Student: A phenylalanine follows a proline in a loop of Bacillus pumilus acylphosphatase, our target. How does the starting nanobody meet it?

Target: MIHYHAIITGRVQGVGFRYFVQGEAVNRGMKGWVRNTDEGHVELKVEGEQQEVLDFLKTVRKGSPFSKVTDMQMEQLPEFAHYQDFRIKG

Starting nanobody: DVQLVESGGGLVQAGGSLRLSCAASGFTFSNDYMYWGRQAPGKGREWVSFISRKGNITAYASSVKGRFTISRDNAKNTLYLQMNNLKPEDTALYYCAKDDYYTSDDDGFSWGQGTQVTVSS

Computed backbone of the complex, before any changes:
Amino acid sequence: MIHYHAIITGRVQGVGFRYFVQGEAVNRGMKGWVRNTDEGHVELKVEGEQQEVLDFLKTVRKGSPFSKVTDMQMEQLPEFAHYQDFRIKG
Amino acid sequence: DVQLVESGGGLVQAGGSLRLSCAASGFTFSNDYMYWGRQAPGKGREWVSFISRKGNITAYASSVKGRFTISRDNAKNTLYLQMNNLKPEDTALYYCAKDDYYTSDDDGFSWGQGTQVTVSS
């Protein structure tokens, strides 16, 4: 079980990207959240089984039909928040 | 051979309604997220709506929220967009799309050819 924080940069707001992220997270049993930032990025935190979290992050990096992911900053977090679902914040 | 074929477009007065369909074949429709997009003349492609594989998560661009409703019938391999209270700004070519990592296309997505919606004032 691992916990990650990511900042996704590009054409990622106003294009259905957060809902794509939520759909992938739910499908893979991931818990956490995703939100739009004021700087025009997408921020997420995710917990789950290690290989599934890494595969999830690869899928997010590819993006969705109307998005263009240009960068993704990732950091593994040392502590767990024990999220109960995967929600869109904001 | 993935195919997405849109229908249901036409000319309609402002305030009117249209229901678009997207007939899907060549893949397992129920395994894919589906999207509606549109493109007005001389403009780029704009996201309109998203629906999850089972239809339990939906989302809309702010310009259409409250007026448009996305739905799917996985037994009939068909995606729908109900458009109410149409405005001249909604005039565009409407098309459906899916994530398709099986395609050799550079963007990795499959796109329909579209159906024209024209809203007169």
């Amino acid at each position: 079980m691992i916990h990650y924080h990511a900042i996704i940069t590009g054409r990622v707001q106003g294009v259905g990207f957060r809902y794509f992220v939520q759909g992938e997270a739910v499908n893979r049993g991931m818990k956490g959240w995703v939100r739009n930032t004021d700087e025009g990025h997408v921020e997420l935190k995710v917990e789950g089984e290690q290989q599934e979290v890494l595969d999830f992050l690869k899928t997010v990096r590819k993006g969705s039909p109307f998005s263009k992911v240009t960068d993704m900053q990732m950091e593994q977090l040392p502590e767990f928040a024990h999220y109960q679902d995967f929600r869109i914040k904001g | 051979d993935v195919q997405l074929v849109e229908s249901g477009g036409g000319l309609v007065q402002a305030g009117g309604s249209l229901r678009l369909s997207c007939a899907a074949s060549g893949f397992t429709f129920s395994n894919d997220y589906m999207y509606w997009g549109r493109q007005a003349p001389g403009k780029g492609r704009e996201w309109v709506s998203f629906i999850s594989r089972k239809g339990n998560i939906t989302a809309y661009a702010s310009s259409v929220k409250g007026r448009f409703t996305i739905s799917r019938d996985n037994a009939k391999n068909t995606l729908y967009l109900q458009m109410n209270n149409l405005k001249p700004e909604d005039t565009a070519l409407y098309y459906c799309a899916k994530d398709d990592y099986y395609t050799s296309d550079d963007d990795g997505f499959s796109w329909g050819q579209g159906t024209q919606v024209t809203v007169s004032s």

Tutor: That is target F66, and binder Y35, W47, Y95 and W111 gather around it. The site also includes target K62 through P65, G14 through G16, and a helix bearing Y19, F20, G23, E24 and N27. Numbering is sequential along each chain, with no antibody scheme. All structures and outcomes here are computed, and none has been checked by experiment.

Student: Binder Y33, in CDR1, lies against target F20, G23 and E24, hydrogen bonding to the last two. What does Y33N do?

Tutor: It ranks higher and becomes the reference, the design we build on and compare against. N33 keeps only a hydrogen bond to target E24, and binder D99 loses its salt bridge to target K62. These contacts don't explain the gain.

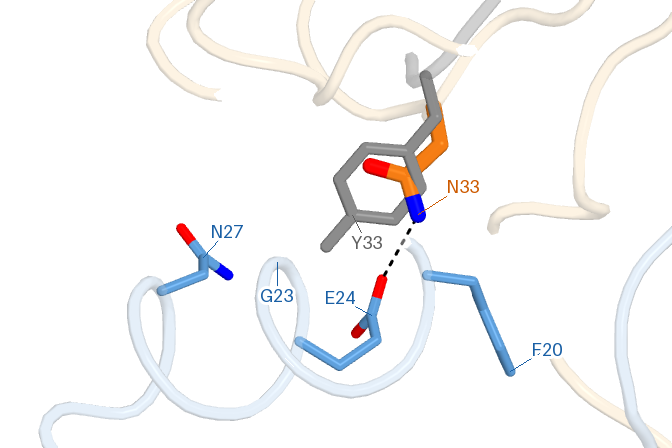
Y33N beside target F20, G23 and E24, with the old side chain gray, the new one orange and target residues blue. These views use one predicted model apiece and draw its polar contacts as dashes; the text follows the consensus of the predictions, so the two can differ.

Student: And N33S/F109L? Besides changing that asparagine, it replaces a CDR3 ring resting on target K62 through P65.

Tutor: Computed binding goes down sharply. The nanobody can't be placed reliably on the target, so there are no contacts to interpret and neither mutation can be singled out.

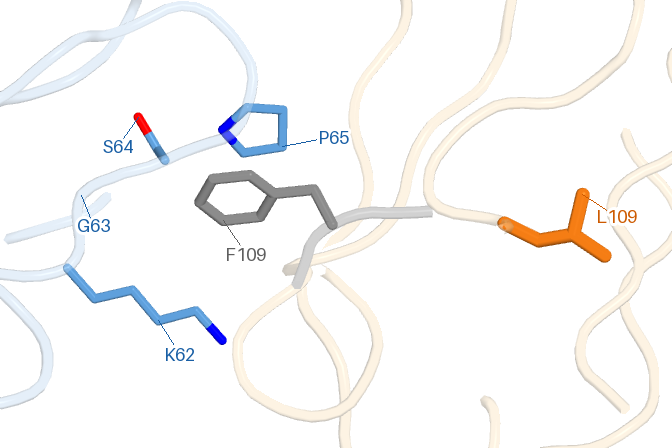
F109L, overlaid on the earlier design's pose, near target K62 through P65.

Student: What about N33Q/D99L? Binder N33 bonds to target E24, while D99, in CDR3, sits close to that same acid.

Tutor: Predicted binding is improved, making this the reference. Q33 bonds to target E24 and the F20 backbone and touches G23, while L99 meets target F20 and K62. Binder Y101 and R53 gain hydrogen bonds, though F50 and I57 lose some packing. The longer amide and the relief of charge repulsion may both help.

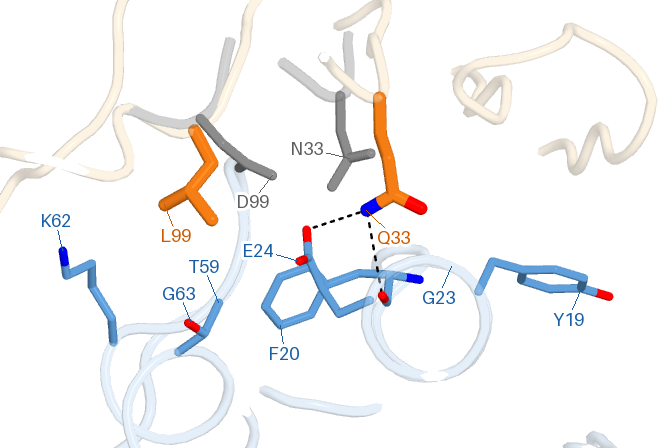
N33Q/D99L among target F20, G23, E24 and K62.

Student: Binder Y35, in CDR1, now touches target S64 and P65, and D100, in CDR3, grazes K62. How does Y35F/D100N fare?

Tutor: The pair is computed to be favorable and is carried forward. F35 reaches target F20 and F66 as well, the N100 backbone bonds to target K62, and binder F50 regains target F20. Dropping the hydroxyl may let the ring settle among nonpolar neighbors, although the two mutations aren't separated here.

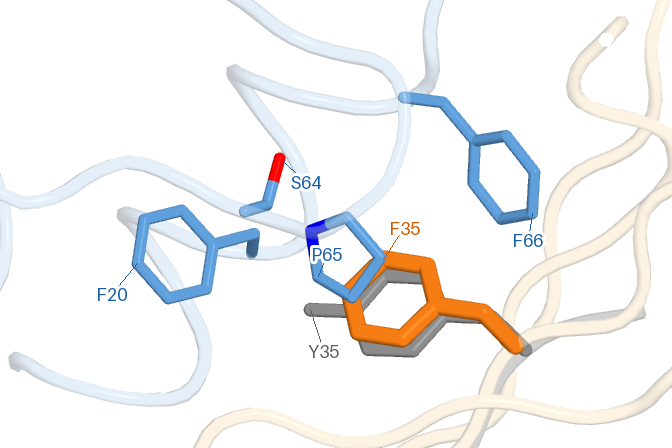
Y35F amid target F20, S64, P65 and F66.

Student: In CDR2, R53 forms a salt bridge with target E24, bonds to the G23 backbone and touches N27. What happens with R53Y?

Tutor: Predicted binding is essentially unchanged, and the reference keeps arginine. Y53 hydrogen bonds to target E24 and lies against it and N27, while binder I57 picks up target Y19 and Q22. These contacts may make up for the salt bridge.

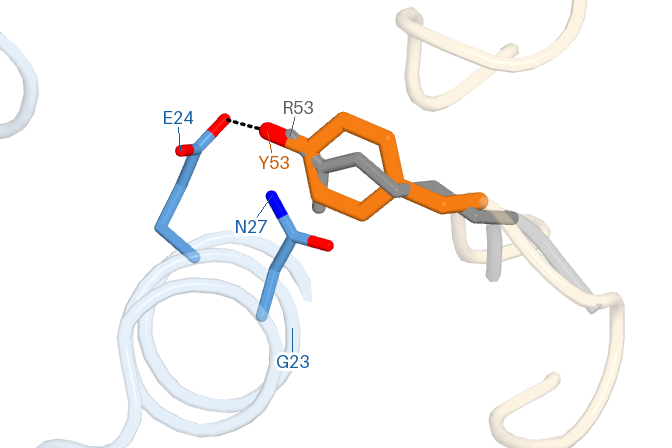
R53Y next to target G23, E24 and N27.

Student: F35L/L99W changes the ring among target F20, S64, P65 and F66, and the leucine against F20 and K62. How does it rank?

Tutor: Far lower, with no dependable model of the complex. Leucine might underfill one space or tryptophan crowd the other, but that is conjecture.

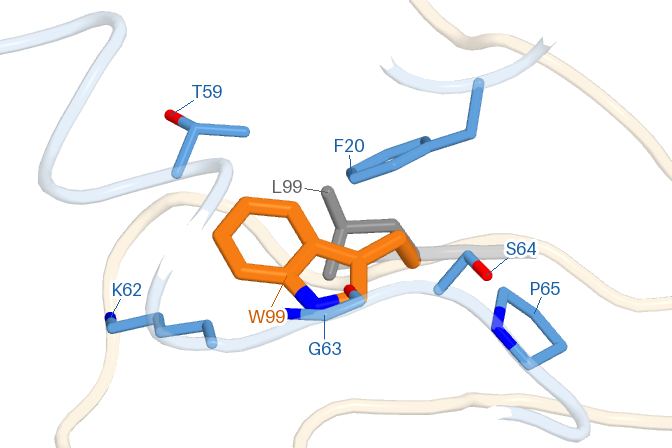
L99W with target F20, K62 and P65.

Student: Take F35Y/R53G, which alters the same ring and the arginine paired with target E24.

Tutor: Predicted binding is greatly reduced. Y35 touches only target S64 and P65, and G53 makes no lasting contact. The binder probably suffers from giving up aromatic packing and a polar anchor together.

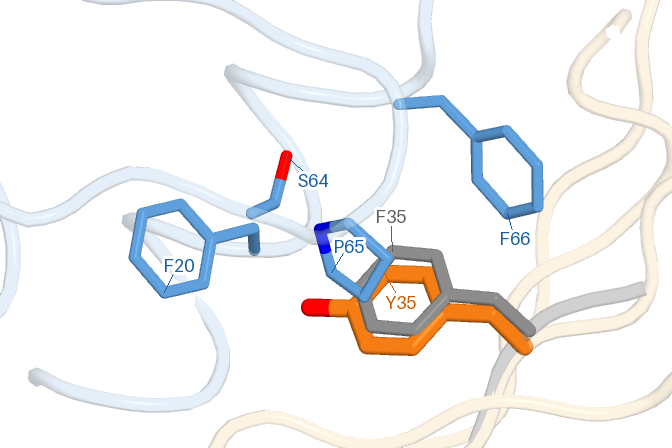
F35Y beside target F20, S64, P65 and F66.

Student: In CDR3, A97 sits against target P65 and G108 brushes K62. What comes of A97Q/G108E?

Tutor: It is computed to be strongly unfavorable. Q97 reaches target P65 and F66, but E108 forms no salt bridge with K62. Binder L99 and N100 lose target K62, and framework R45 loses target F66. The added bulk may displace neighboring residues.

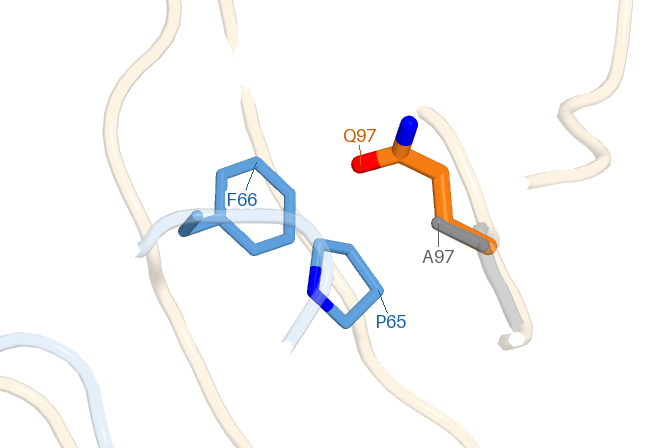
A97Q facing target P65 and F66.

Student: What does F109L do alone? In the reference, that ring covers target G63, S64 and P65.

Tutor: It ranks lower. L109 retains only target P65, and binder R45 again parts from target F66. A broad, flat ring seems to span this stretch of loop better than a branched side chain.

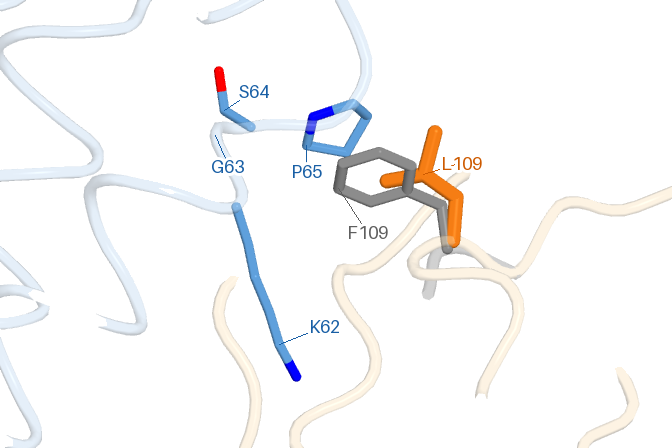
F109L along target G63, S64 and P65.

Student: Binder Q33 bonds to target E24 and the F20 backbone, while K98, in CDR3, hardly reaches P65. What about Q33M/K98W?

Tutor: Computed binding goes down steeply. M33 lies against target F20, G23 and E24 without hydrogen bonds, and W98 finds no stable partner. Binder R53 gains a bond to target N27 but loses those to G23 and E24. The lost polar interactions are a plausible cause, though tryptophan may contribute.

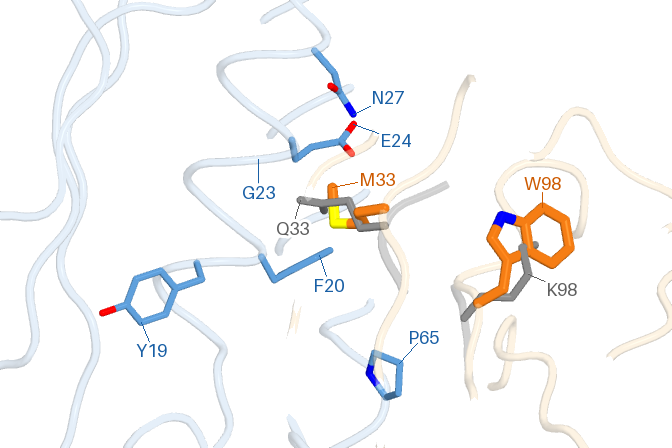
Q33M/K98W with target F20, G23, E24 and P65.

Student: And F35L/F109M, replacing two binder rings that both contact target S64 and P65?

Tutor: That design ranks far lower, and its placement on the target is uncertain. This fits a preference for aromatic rings around the proline, without showing which replacement costs more.

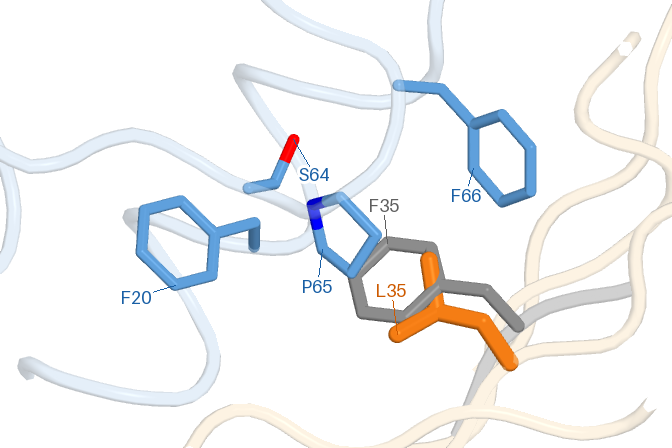
F35L near target F20, S64, P65 and F66.

Student: Binder Y101, in CDR3, bonds to target E24 and rests against it and T59. What if it changes along with the ring between target F20 and the loop, in F35P/Y101R?

Tutor: Predicted binding is much reduced. P35 keeps only target P65 and F66. R101 makes a salt bridge with target E24 but approaches the positive R28, and binder N100 loses its bond to target K62. Repulsion and lost packing may outweigh the new charge pair.

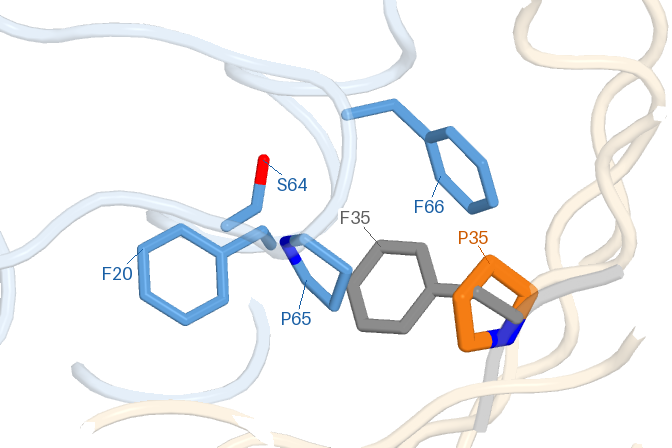
F35P among target F20, S64, P65 and F66.

Student: Suppose only that tyrosine against target E24 and T59 changes, as Y101P.

Tutor: Computed binding goes down. P101 merely skims target K62. Binder L99 and N100 lose that lysine and F50 loses target F20, despite new packing on target Y19 and P65. The tyrosine may help position CDR3 as well as making its own contacts.

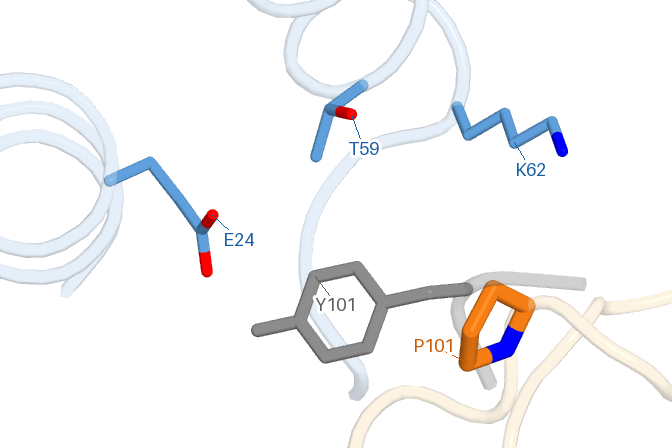
Y101P beside target E24, T59 and K62.

Student: A59, in CDR2, touches target Y19. How does A59M compare?

Tutor: It is computed to be unfavorable. M59 still touches target Y19 and gains no other partner. The contacts offer no clear reason, though space may be tight.

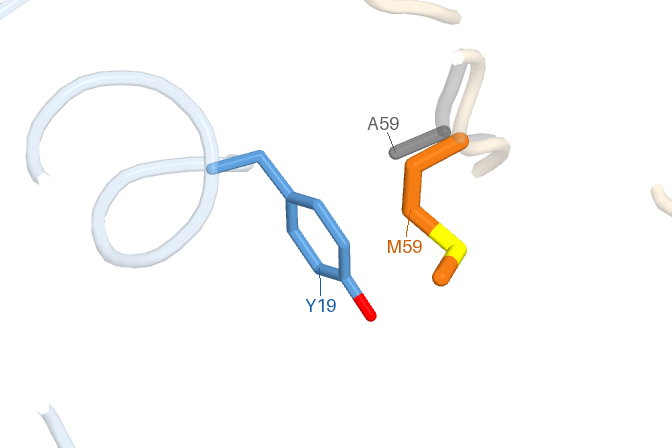
A59M next to target Y19.

Student: Its CDR2 neighbor T58 only grazes target Y19, and binder L99 meets target F20 and K62. What does T58V/L99I give?

Tutor: It ranks about level, so the reference stands. V58 stays peripheral. I99 keeps target F20 and trades K62 for S64 and P65, while the binder T103 backbone bonds to target K62. Either branched hydrophobic residue appears acceptable at 99.

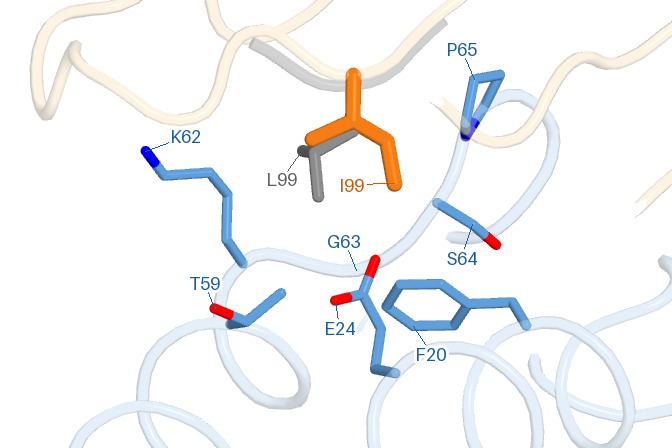
L99I amid target F20, K62, S64 and P65.

Student: What about Y101L, at the tyrosine that bonds to target E24 and leans on T59?

Tutor: It ranks far lower. L101 has no sustained contact, and the bond from binder N100 to target K62 disappears. Hydrophobicity alone seems a poor substitute for tyrosine's reach and hydroxyl, though it is unclear why leucine costs more than proline.

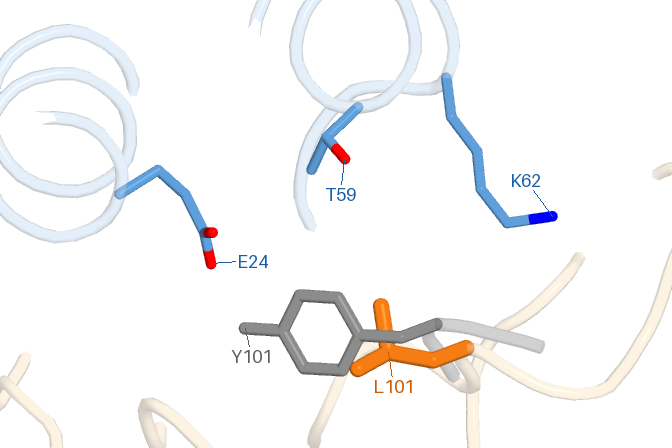
Y101L with target E24, T59 and K62.

Student: R53P/L99D replaces the arginine on target G23, E24 and N27 and the leucine on F20 and K62. What follows?

Tutor: Predicted binding is sharply reduced. P53 has no steady hold on the target. D99 forms a salt bridge with target K62 but sits near the like-charged E24, and binder Q33 loses its bond to the target F20 backbone. Removing a positive partner of that glutamate while adding an acid nearby is probably costly.

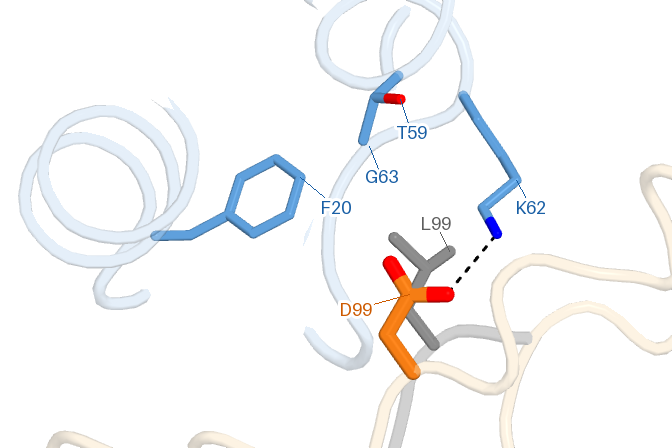
L99D near target F20, T59 and K62.

Student: And F35H/Y101S, changing the ring between target F20 and the loop, plus the tyrosine on target E24 and T59?

Tutor: The design ranks lower. H35 keeps target P65 and F66 but misses F20 and S64, S101 makes no consistent contact, and binder N100 again loses target K62. A more polar ring and a shorter side chain could each play a part.

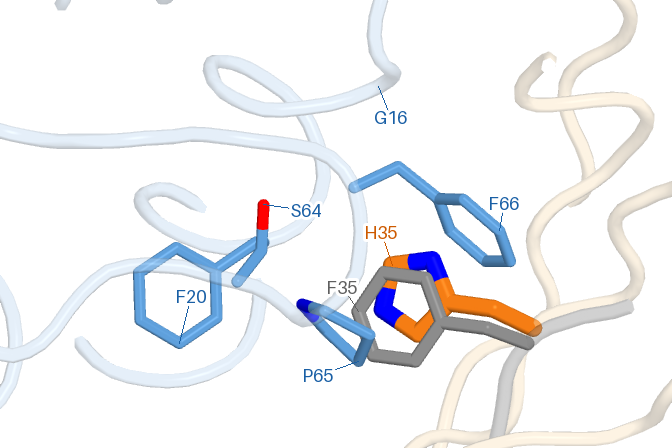
F35H beside target F20, S64, P65 and F66.

Student: Which design is best overall?

Tutor: The reference carrying Y33Q/Y35F/D99L/D100N relative to the start. It ranks far higher than the starting nanobody, and its interface is predicted with confidence.

Final nanobody: DVQLVESGGGLVQAGGSLRLSCAASGFTFSNDQMFWGRQAPGKGREWVSFISRKGNITAYASSVKGRFTISRDNAKNTLYLQMNNLKPEDTALYYCAKLNYYTSDDDGFSWGQGTQVTVSS

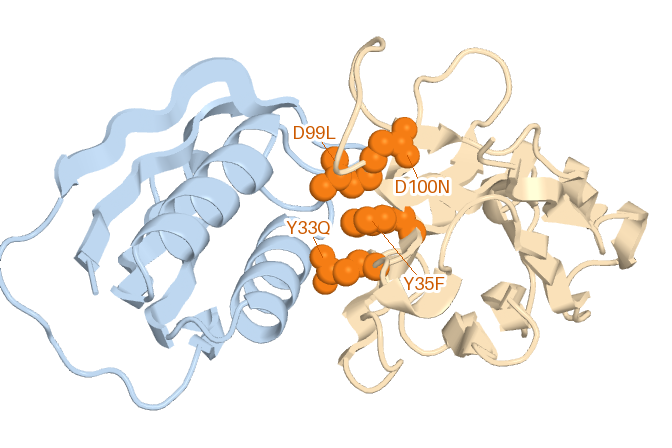
The whole final complex, with the target pale blue, the binder pale orange and side chains that differ from the start as orange spheres.

Student: So what does this target want from a binder?

Tutor: Around target F20, P65 and F66, the predictions favor an aromatic surface, with phenylalanine at binder 35 and 109 and leucine or isoleucine at 99. Binder W47, F50, Y95 and W111 extend that surface, though no mutation tests them. Around target E24, they favor side chains that can reach it and hydrogen bond: glutamine at binder 33, tyrosine at 101, and arginine or tyrosine at 53. The backbone bond from binder N100 to target K62 is missing in several lower-ranked designs and looks worth preserving.

They disfavor methionine at binder 59, leucine at 109, and leucine or proline at 101. Less certainly, since the evidence comes from paired mutations, they argue against smaller or more polar residues at 35, glycine or proline at 53, extra bulk at 97 and 108, and aspartate or tryptophan at 99.